Nanobody design against the SinR-like protein from Allomuricauda

Target, the SinR-like protein (possibly a single domain of it): MGSFLISYDLYVPIRNHQLLVEEIQRIGNCRQCLDSLWVVKSNETCGLIKERLTKHIDRDDKLLVVGLKPHWAVHNLSKDCTDWLSKKI

Starting nanobody, numbered sequentially along the chain: QVQLVESGGGLVQAGGSLRLSCAASGSTISDLANGWYRQAPGKERELVAAISARRDSTYYADSVKGRFTISRDNAKNTVYLQMNSLKPEDTAVYYCAARNLRSNEMYWGQGTQVTVSS

In silico complex, binder last:
């Protein structure tokens, strides 16, 4: 079980964000910490996570998937996100 | 509760201009991804212009590029659609829409009619 950061820059977020979020939530236990940034627990690789997510975004959209160590610091994130990180990362 | 109220629609001759306004309440407009959709009779609703949350990245459908401009006035909590060089095929009900990227919730206005006569 690994921890991953998912970050994206969508060309037309009003249209495309819903399907992307739904797929992120299907990957595993996750939390949205910024408008375009999620942390997720998964047994998949970065490559497989990326392949699942790119099916739901436009060709010109940007996507980053990075594996995480359990070492983090935050400033002014929501309590919901910070509590989740404390428990899961 | 987020509410969106459109204004500025009406009847205009081809080649003319209109400016649509979308006033938001219940949320700060710059925290939302905003857009204008239109629906002509017998057609599906289509996105014509959008502006990203917190940034001024814009999108336009090919049919309106160079003629329409979306903008946001944060002081007035309002999104605008400036429509120039209007054509009869631009005739539709125009809807203001916004998406909260944290809740993934979508909000819609009631719509404003734009009619372009030849």
């Amino acid at each position: 079980m690994g921890s991953f950061l998912i970050s994206y820059d969508l060309y037309v977020p009003i249209r495309n964000h819903q399907l992307l979020v739904e797929e992120i939530q299907r990957i595993g236990n996750c939390r949205q910490c910024l408008d375009s940034l999620w942390v997720v627990k998964s047994n998949e690789t970065c490559g497989l996570i990326k392949e699942r997510l790119t099916k739901h975004i436009d060709r010109d959209d940007k996507l980053l998937v990075v594996g995480l160590k359990p070492h983090w610091a935050v400033h002014n994130l929501s309590k919901d996100c910070t509590d989740w990180l404390s428990k899961k990362i | 509760q987020v509410q969106l109220v459109e204004s500025g629609g009406g009847l205009v001759q081809a080649g003319g201009s209109l400016r649509l306004s979308c006033a938001a309440s219940g949320s700060t407009i710059s925290d939302l991804a905003n857009g204008w959709y239109r629906q002509a009779p017998g057609k599906e609703r289509e996105l014509v212009a959008a502006i990203s949350a917190r940034r001024d990245s814009t999108y336009y459908a090919d049919s309106v590029k160079g003629r329409f401009t979306i903008s946001r006035d944060n002081a007035k909590n309002t999104v605008y659609l400036q429509m120039n060089s209007l054509k009869p095929e631009d005739t539709a009900v125009y809807y203001c829409a916004a998406r909260n990227l944290r809740s993934n919730e979508m909000y819609w206005g009631q719509g404003t009619q734009v009619t372009v006569s030849s």

All structures and binding effects described here were predicted by computation, not measured in a laboratory.

Candidate 1. Once A was changed to I at position 50, the predicted interaction with the target was severely undermined. The binder's A50, in CDR2, had only grazed target V12 and I14, and with isoleucine there was no reliable pose. The larger, branched side chain probably did not fit so close to the target. The starting design remained the lead.

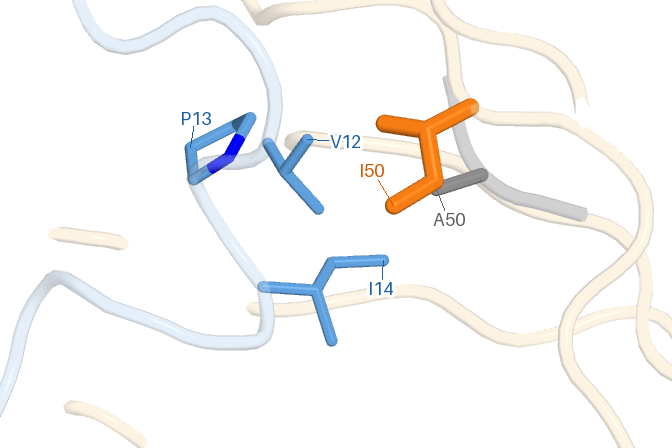
A to I at position 50 near target V12, P13 and I14, with the old side chain in gray, the new one in orange and target residues in blue. Dashes in these pictures mark polar contacts in a single prediction; a bond that most other predictions lack is treated as absent in the text.

Candidate 2. Due to the mutation of R to M at position 99, the predicted interaction was essentially undisturbed. In CDR3, R99 had packed against target I14 and hydrogen-bonded to its backbone. Methionine gave up that bond but lay against both I14 and H17, while binder L101 lost contact with target P13. The gains and losses appeared to cancel, suggesting that the positive charge was dispensable. The mutation was not kept.

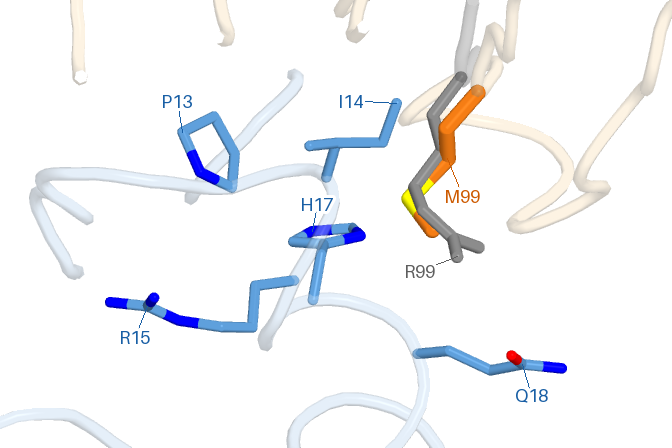
R to M at position 99, with target P13, I14, H17 and Q18.

Candidate 3. After R to A at position 99 and R to K at position 102, the binder was predicted to bind more loosely. A99 still touched target I14 but could not hydrogen-bond to its backbone. R102, also in CDR3, had bonded to the backbone of target Q32 and rested on Q32, L34 and D35, whereas lysine only brushed Q32 and D35. The salt bridges from binder R54 to target D35 and from binder R55 to target D9 also vanished, as did the contact of binder N104 with target Q18. The damage could not be assigned to either mutation, and both were dropped.

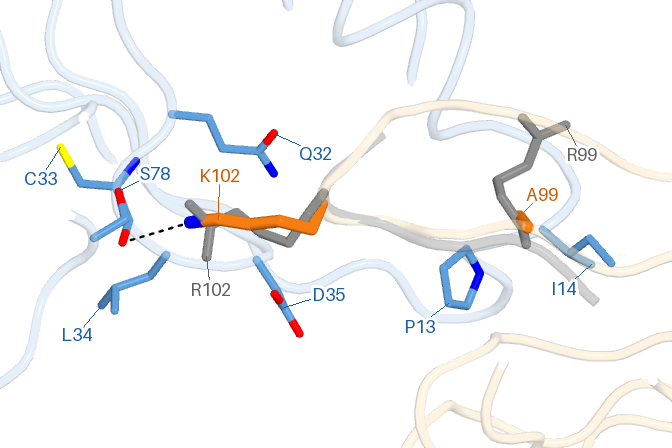
R to K at position 102 and R to A at position 99, with target I14, Q32, L34 and D35.

Candidate 4. L to T at position 101, when placed in the current lead, shifted predicted binding very unfavorably. This CDR3 leucine had packed against target P13 and H17 while its backbone hydrogen-bonded to target Q32. The threonine variant had no dependable pose. A shorter, more polar side chain probably could not supply the hydrophobic cover that those two target rings needed. Leucine stayed.

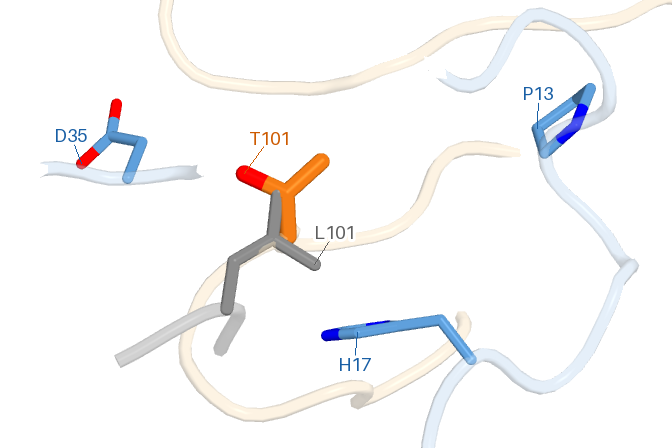
L to T at position 101, with target P13, H17 and D35.

Candidate 5. Once S to I at position 52 and L to F at position 101 were introduced, the predicted interaction was greatly weakened. Binder S52, in CDR2, had made no consistent target contact, and the variant could not be placed with confidence. A rigid phenyl ring may have fitted poorly against target P13 and H17, or isoleucine may have disturbed CDR2. Neither mutation was kept.

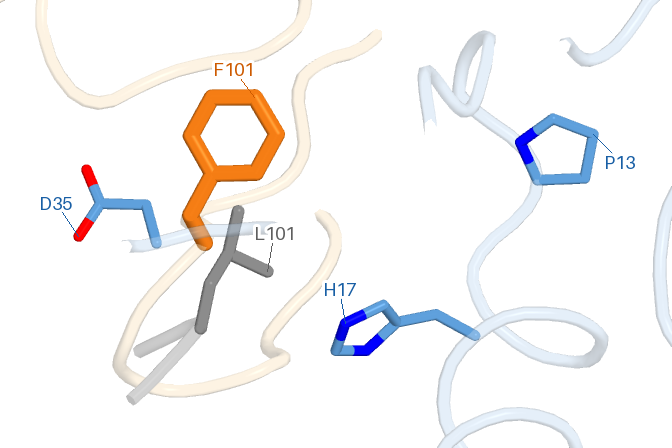
L to F at position 101, with target P13, H17 and D35.

Candidate 6. Due to A to Y at position 97 and N to T at position 104, the modelled interaction was badly undermined. At the base of CDR3, A97 had barely reached target I14. Further along, N104 had hydrogen-bonded to target H17 and packed against Q18 and V21. No convincing pose remained. Crowding by tyrosine and loss of the asparagine contacts were both plausible causes, and the current lead stood.

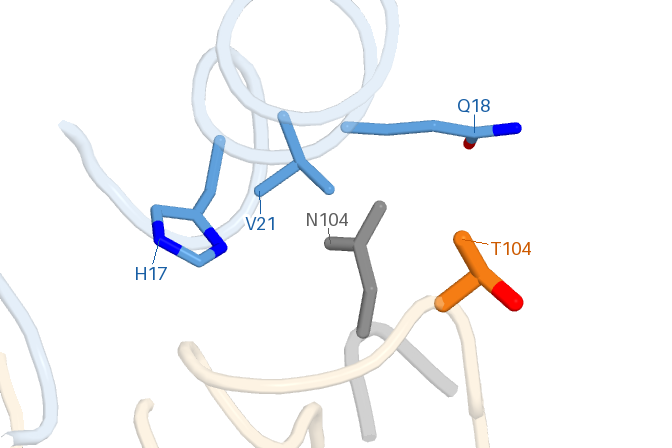
N to T at position 104, laid onto the earlier design's pose, with target H17, Q18 and V21.

Candidate 7. After R to Y at position 99, the binder was predicted to bind tighter. Arginine's bond to the backbone of target I14 was gone, but tyrosine packed along I14, H17 and Q18 and hydrogen-bonded to H17. Binder N104 also gained a backbone hydrogen bond to target Q18. A flat ring with a polar tip seemed well suited to this partly hydrophobic, partly polar helical surface. This candidate became the current lead.

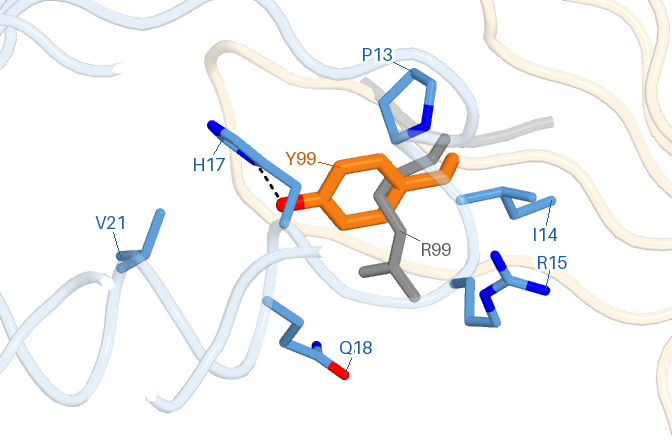
R to Y at position 99, with target I14, H17, Q18 and V21.

Candidate 8. A to V at position 33 and L to R at position 101, when placed in the current lead, shifted predicted binding sharply for the worse. In CDR1, valine packed against target P13 and I14, which alanine had only skimmed in the lead. R101 retained the contact with target H17 and the backbone bond to Q32, and added packing and a salt bridge with D35. These richer contacts did not explain the result, although partly burying a charge can cost more than a salt bridge returns. Both mutations were discarded.

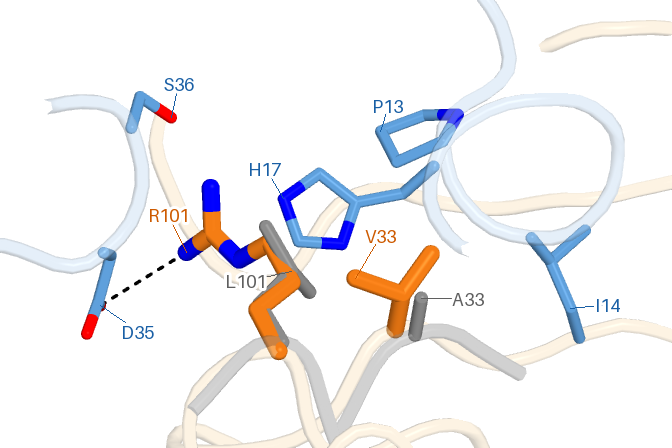
L to R at position 101 and A to V at position 33, with target P13, I14, H17 and D35.

Candidate 9. Once Y to W at position 99 and M to F at position 106 were made, the predicted interaction was severely undermined. Binder Y99 and M106, both in CDR3, had shared target I14, with Y99 also engaging H17 and Q18. The variant had no trustworthy pose. Two bulkier side chains may have crowded the same patch, and tryptophan lacked tyrosine's hydroxyl. The lead was unchanged.

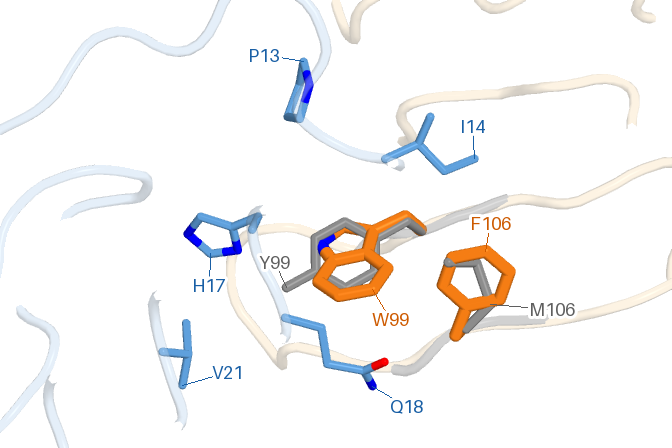
Y to W at position 99 and M to F at position 106, laid onto the earlier design's pose, with target I14, H17 and Q18.

Candidate 10. Due to S to T at position 57 and Y to W at position 99, the predicted interaction was far weaker. Binder S57, in CDR2, had no stable target contact, and again no reliable pose emerged. Tryptophan was common to this candidate and the previous one, which suggested a poor fit against target I14, H17 and Q18, though it was never tested alone. Neither mutation was retained.

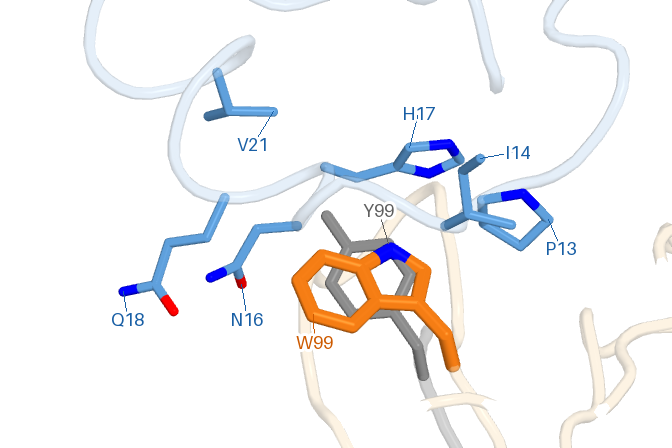
Y to W at position 99, with target I14, H17 and Q18.

Candidate 11. After S to T at position 57 and Y to P at position 99, the binder was expected to bind much more loosely. The complex could not be modelled with confidence. Proline lacked tyrosine's reach toward target H17 and Q18 and would have constrained the CDR3 backbone, but a contribution from T57 could not be excluded. The current lead was kept.

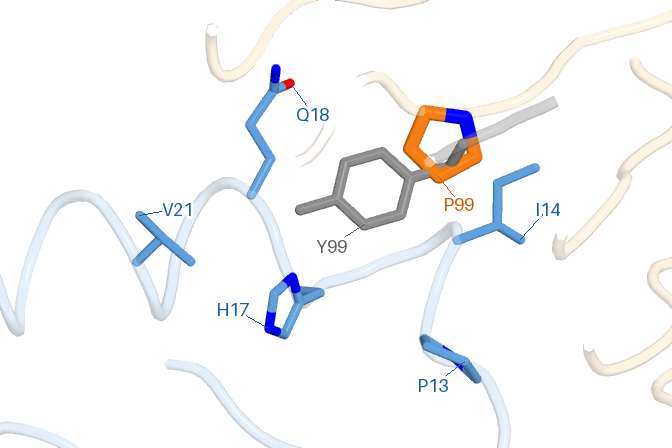
Y to P at position 99, laid onto the earlier design's pose, with target I14, H17 and Q18.

Candidate 12. A to D at position 33 and L to I at position 101, when placed in the current lead, shifted predicted binding favorably. D33 packed against target P13, where alanine had only grazed P13 and I14. I101 preserved the contact with target H17 and the backbone bond to Q32, and also rested on D35. Binder T58 gained a backbone hydrogen bond to target Y11. Isoleucine may have offered a better shape while retaining the hydrophobic bulk that threonine lacked, but its share of the gain was not isolated. Both mutations entered the lead.

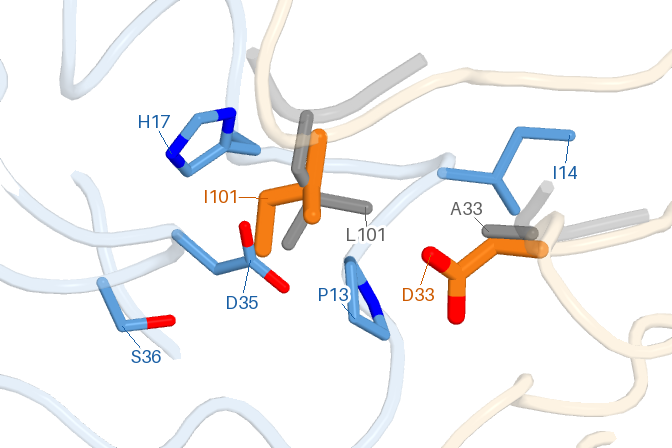
L to I at position 101 and A to D at position 33, with target P13, I14, H17 and D35.

Candidate 13. Once A to L at position 98 and N to I at position 104 were made, the predicted interaction was strengthened. Binder L98, in CDR3, hardly touched target I14, like the alanine before it. N104 had lain against target Q18 and V21, whereas I104 packed against V21 and W38, a hydrophobic pair that plausibly suited it better. Binder I101 gained contact with target P13, and the bond from binder T58 to target Y11 was lost. The contacts pointed toward position 104, but the mutations were only tested together. Both were carried forward.

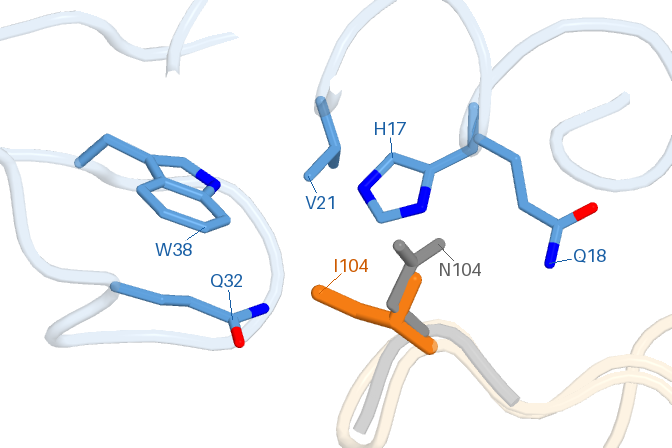
N to I at position 104, with target Q18, V21 and W38.

Candidate 14. Due to A to P at position 97, the predicted interaction was undermined. Proline packed against target I14 more fully than alanine had, but binder S57 lost contact with target Y11 and binder I101 with target P13. Proline may have distorted the base of CDR3, trading a local gain for a poorer overall fit. Alanine was retained.

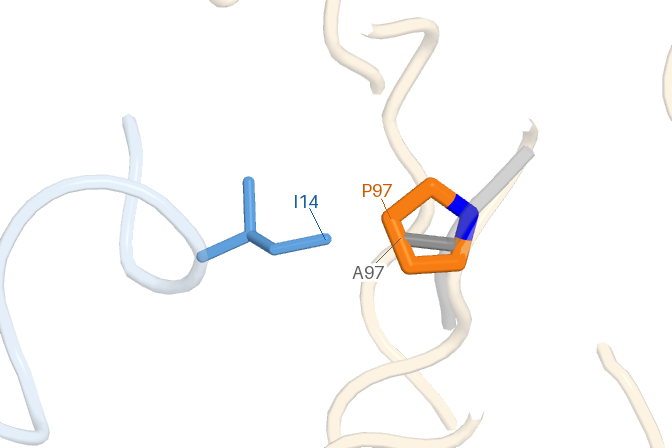
A to P at position 97, with target I14.

Candidate 15. After Y to L at position 99, the binder was predicted to bind far more loosely. Leucine packed against target P13, I14 and H17, but lost tyrosine's contact with Q18 and its hydrogen bond to H17. Binder L47 gained contact with target I14, while binder I101 lost P13. This single mutation suggested that hydrophobic packing alone could not replace tyrosine's reach and polar tip. Tyrosine stayed.

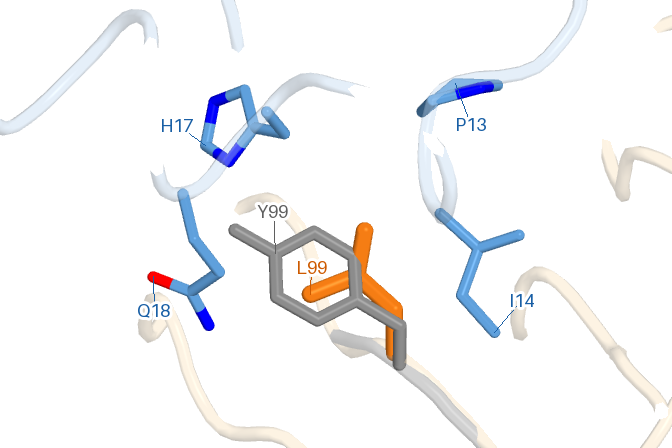
Y to L at position 99, with target P13, I14, H17 and Q18.

Candidate 16. G to E at position 35, when placed in the current lead, shifted predicted binding very unfavorably. The binder's G35, at the end of CDR1, had sat just within reach of target I14, and glutamate left no credible pose. It probably forced bulk and charge into a tight space beside a hydrophobic side chain. The mutation was rejected.

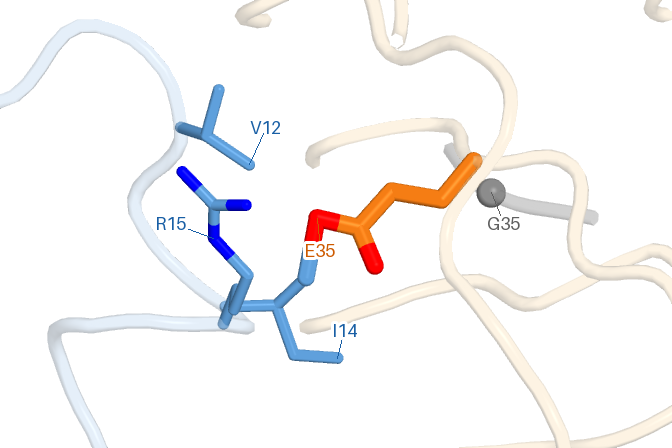
G to E at position 35, with target V12, I14 and R15.

The best design was candidate 13, which had a confidently modelled interface and was predicted to bind far better than the start. It carried A to D at position 33, A to L at position 98, R to Y at position 99, L to I at position 101 and N to I at position 104.

Final sequence: QVQLVESGGGLVQAGGSLRLSCAASGSTISDLDNGWYRQAPGKERELVAAISARRDSTYYADSVKGRFTISRDNAKNTVYLQMNSLKPEDTAVYYCALYNIRSIEMYWGQGTQVTVSS

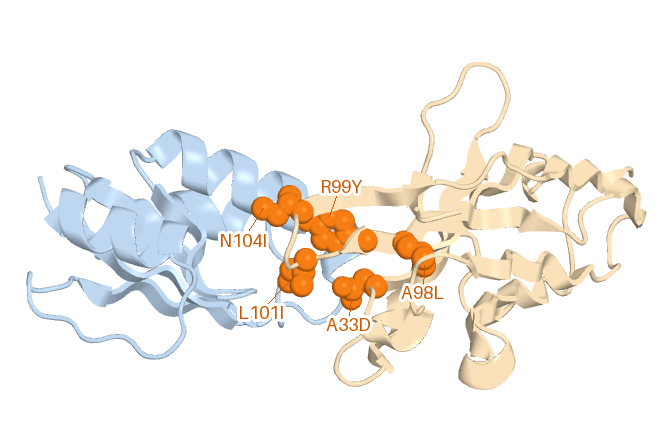
The whole final complex, with the target in pale blue, the binder in pale orange and the side chains that differ from the start as orange spheres.

The predictions favored a binder whose CDR3 covered the target's helical surface from P13 to V21. Position 99 did best with tyrosine, which packed along target I14, H17 and Q18 and hydrogen-bonded to H17. Position 101 favored a medium-sized aliphatic side chain against target P13 and H17, with its backbone bonded to Q32. Hydrophobic I104 met target V21 and W38, and M106 covered target I14. The gains from I101 and I104 came in pairs with D33 and L98, respectively.

Around that core, the favored design kept arginines facing the target's acidic residues, with binder R55 bridging to D9 and binder R102 to D35. Binder D33 rested on target P13, S57 on target Y11 and framework L47 on target R15. Binder Y59 packed against target V12 and R15 and hydrogen-bonded to R15.

The predictions argued for keeping binder G35, A50 and A97, all small residues close to target I14, and against threonine at position 101 or leucine in place of Y99. Tryptophan or proline at 99 and phenylalanine or arginine at 101 also fared badly, though only in combination with other mutations. An added contact or salt bridge was not enough by itself to improve predicted binding.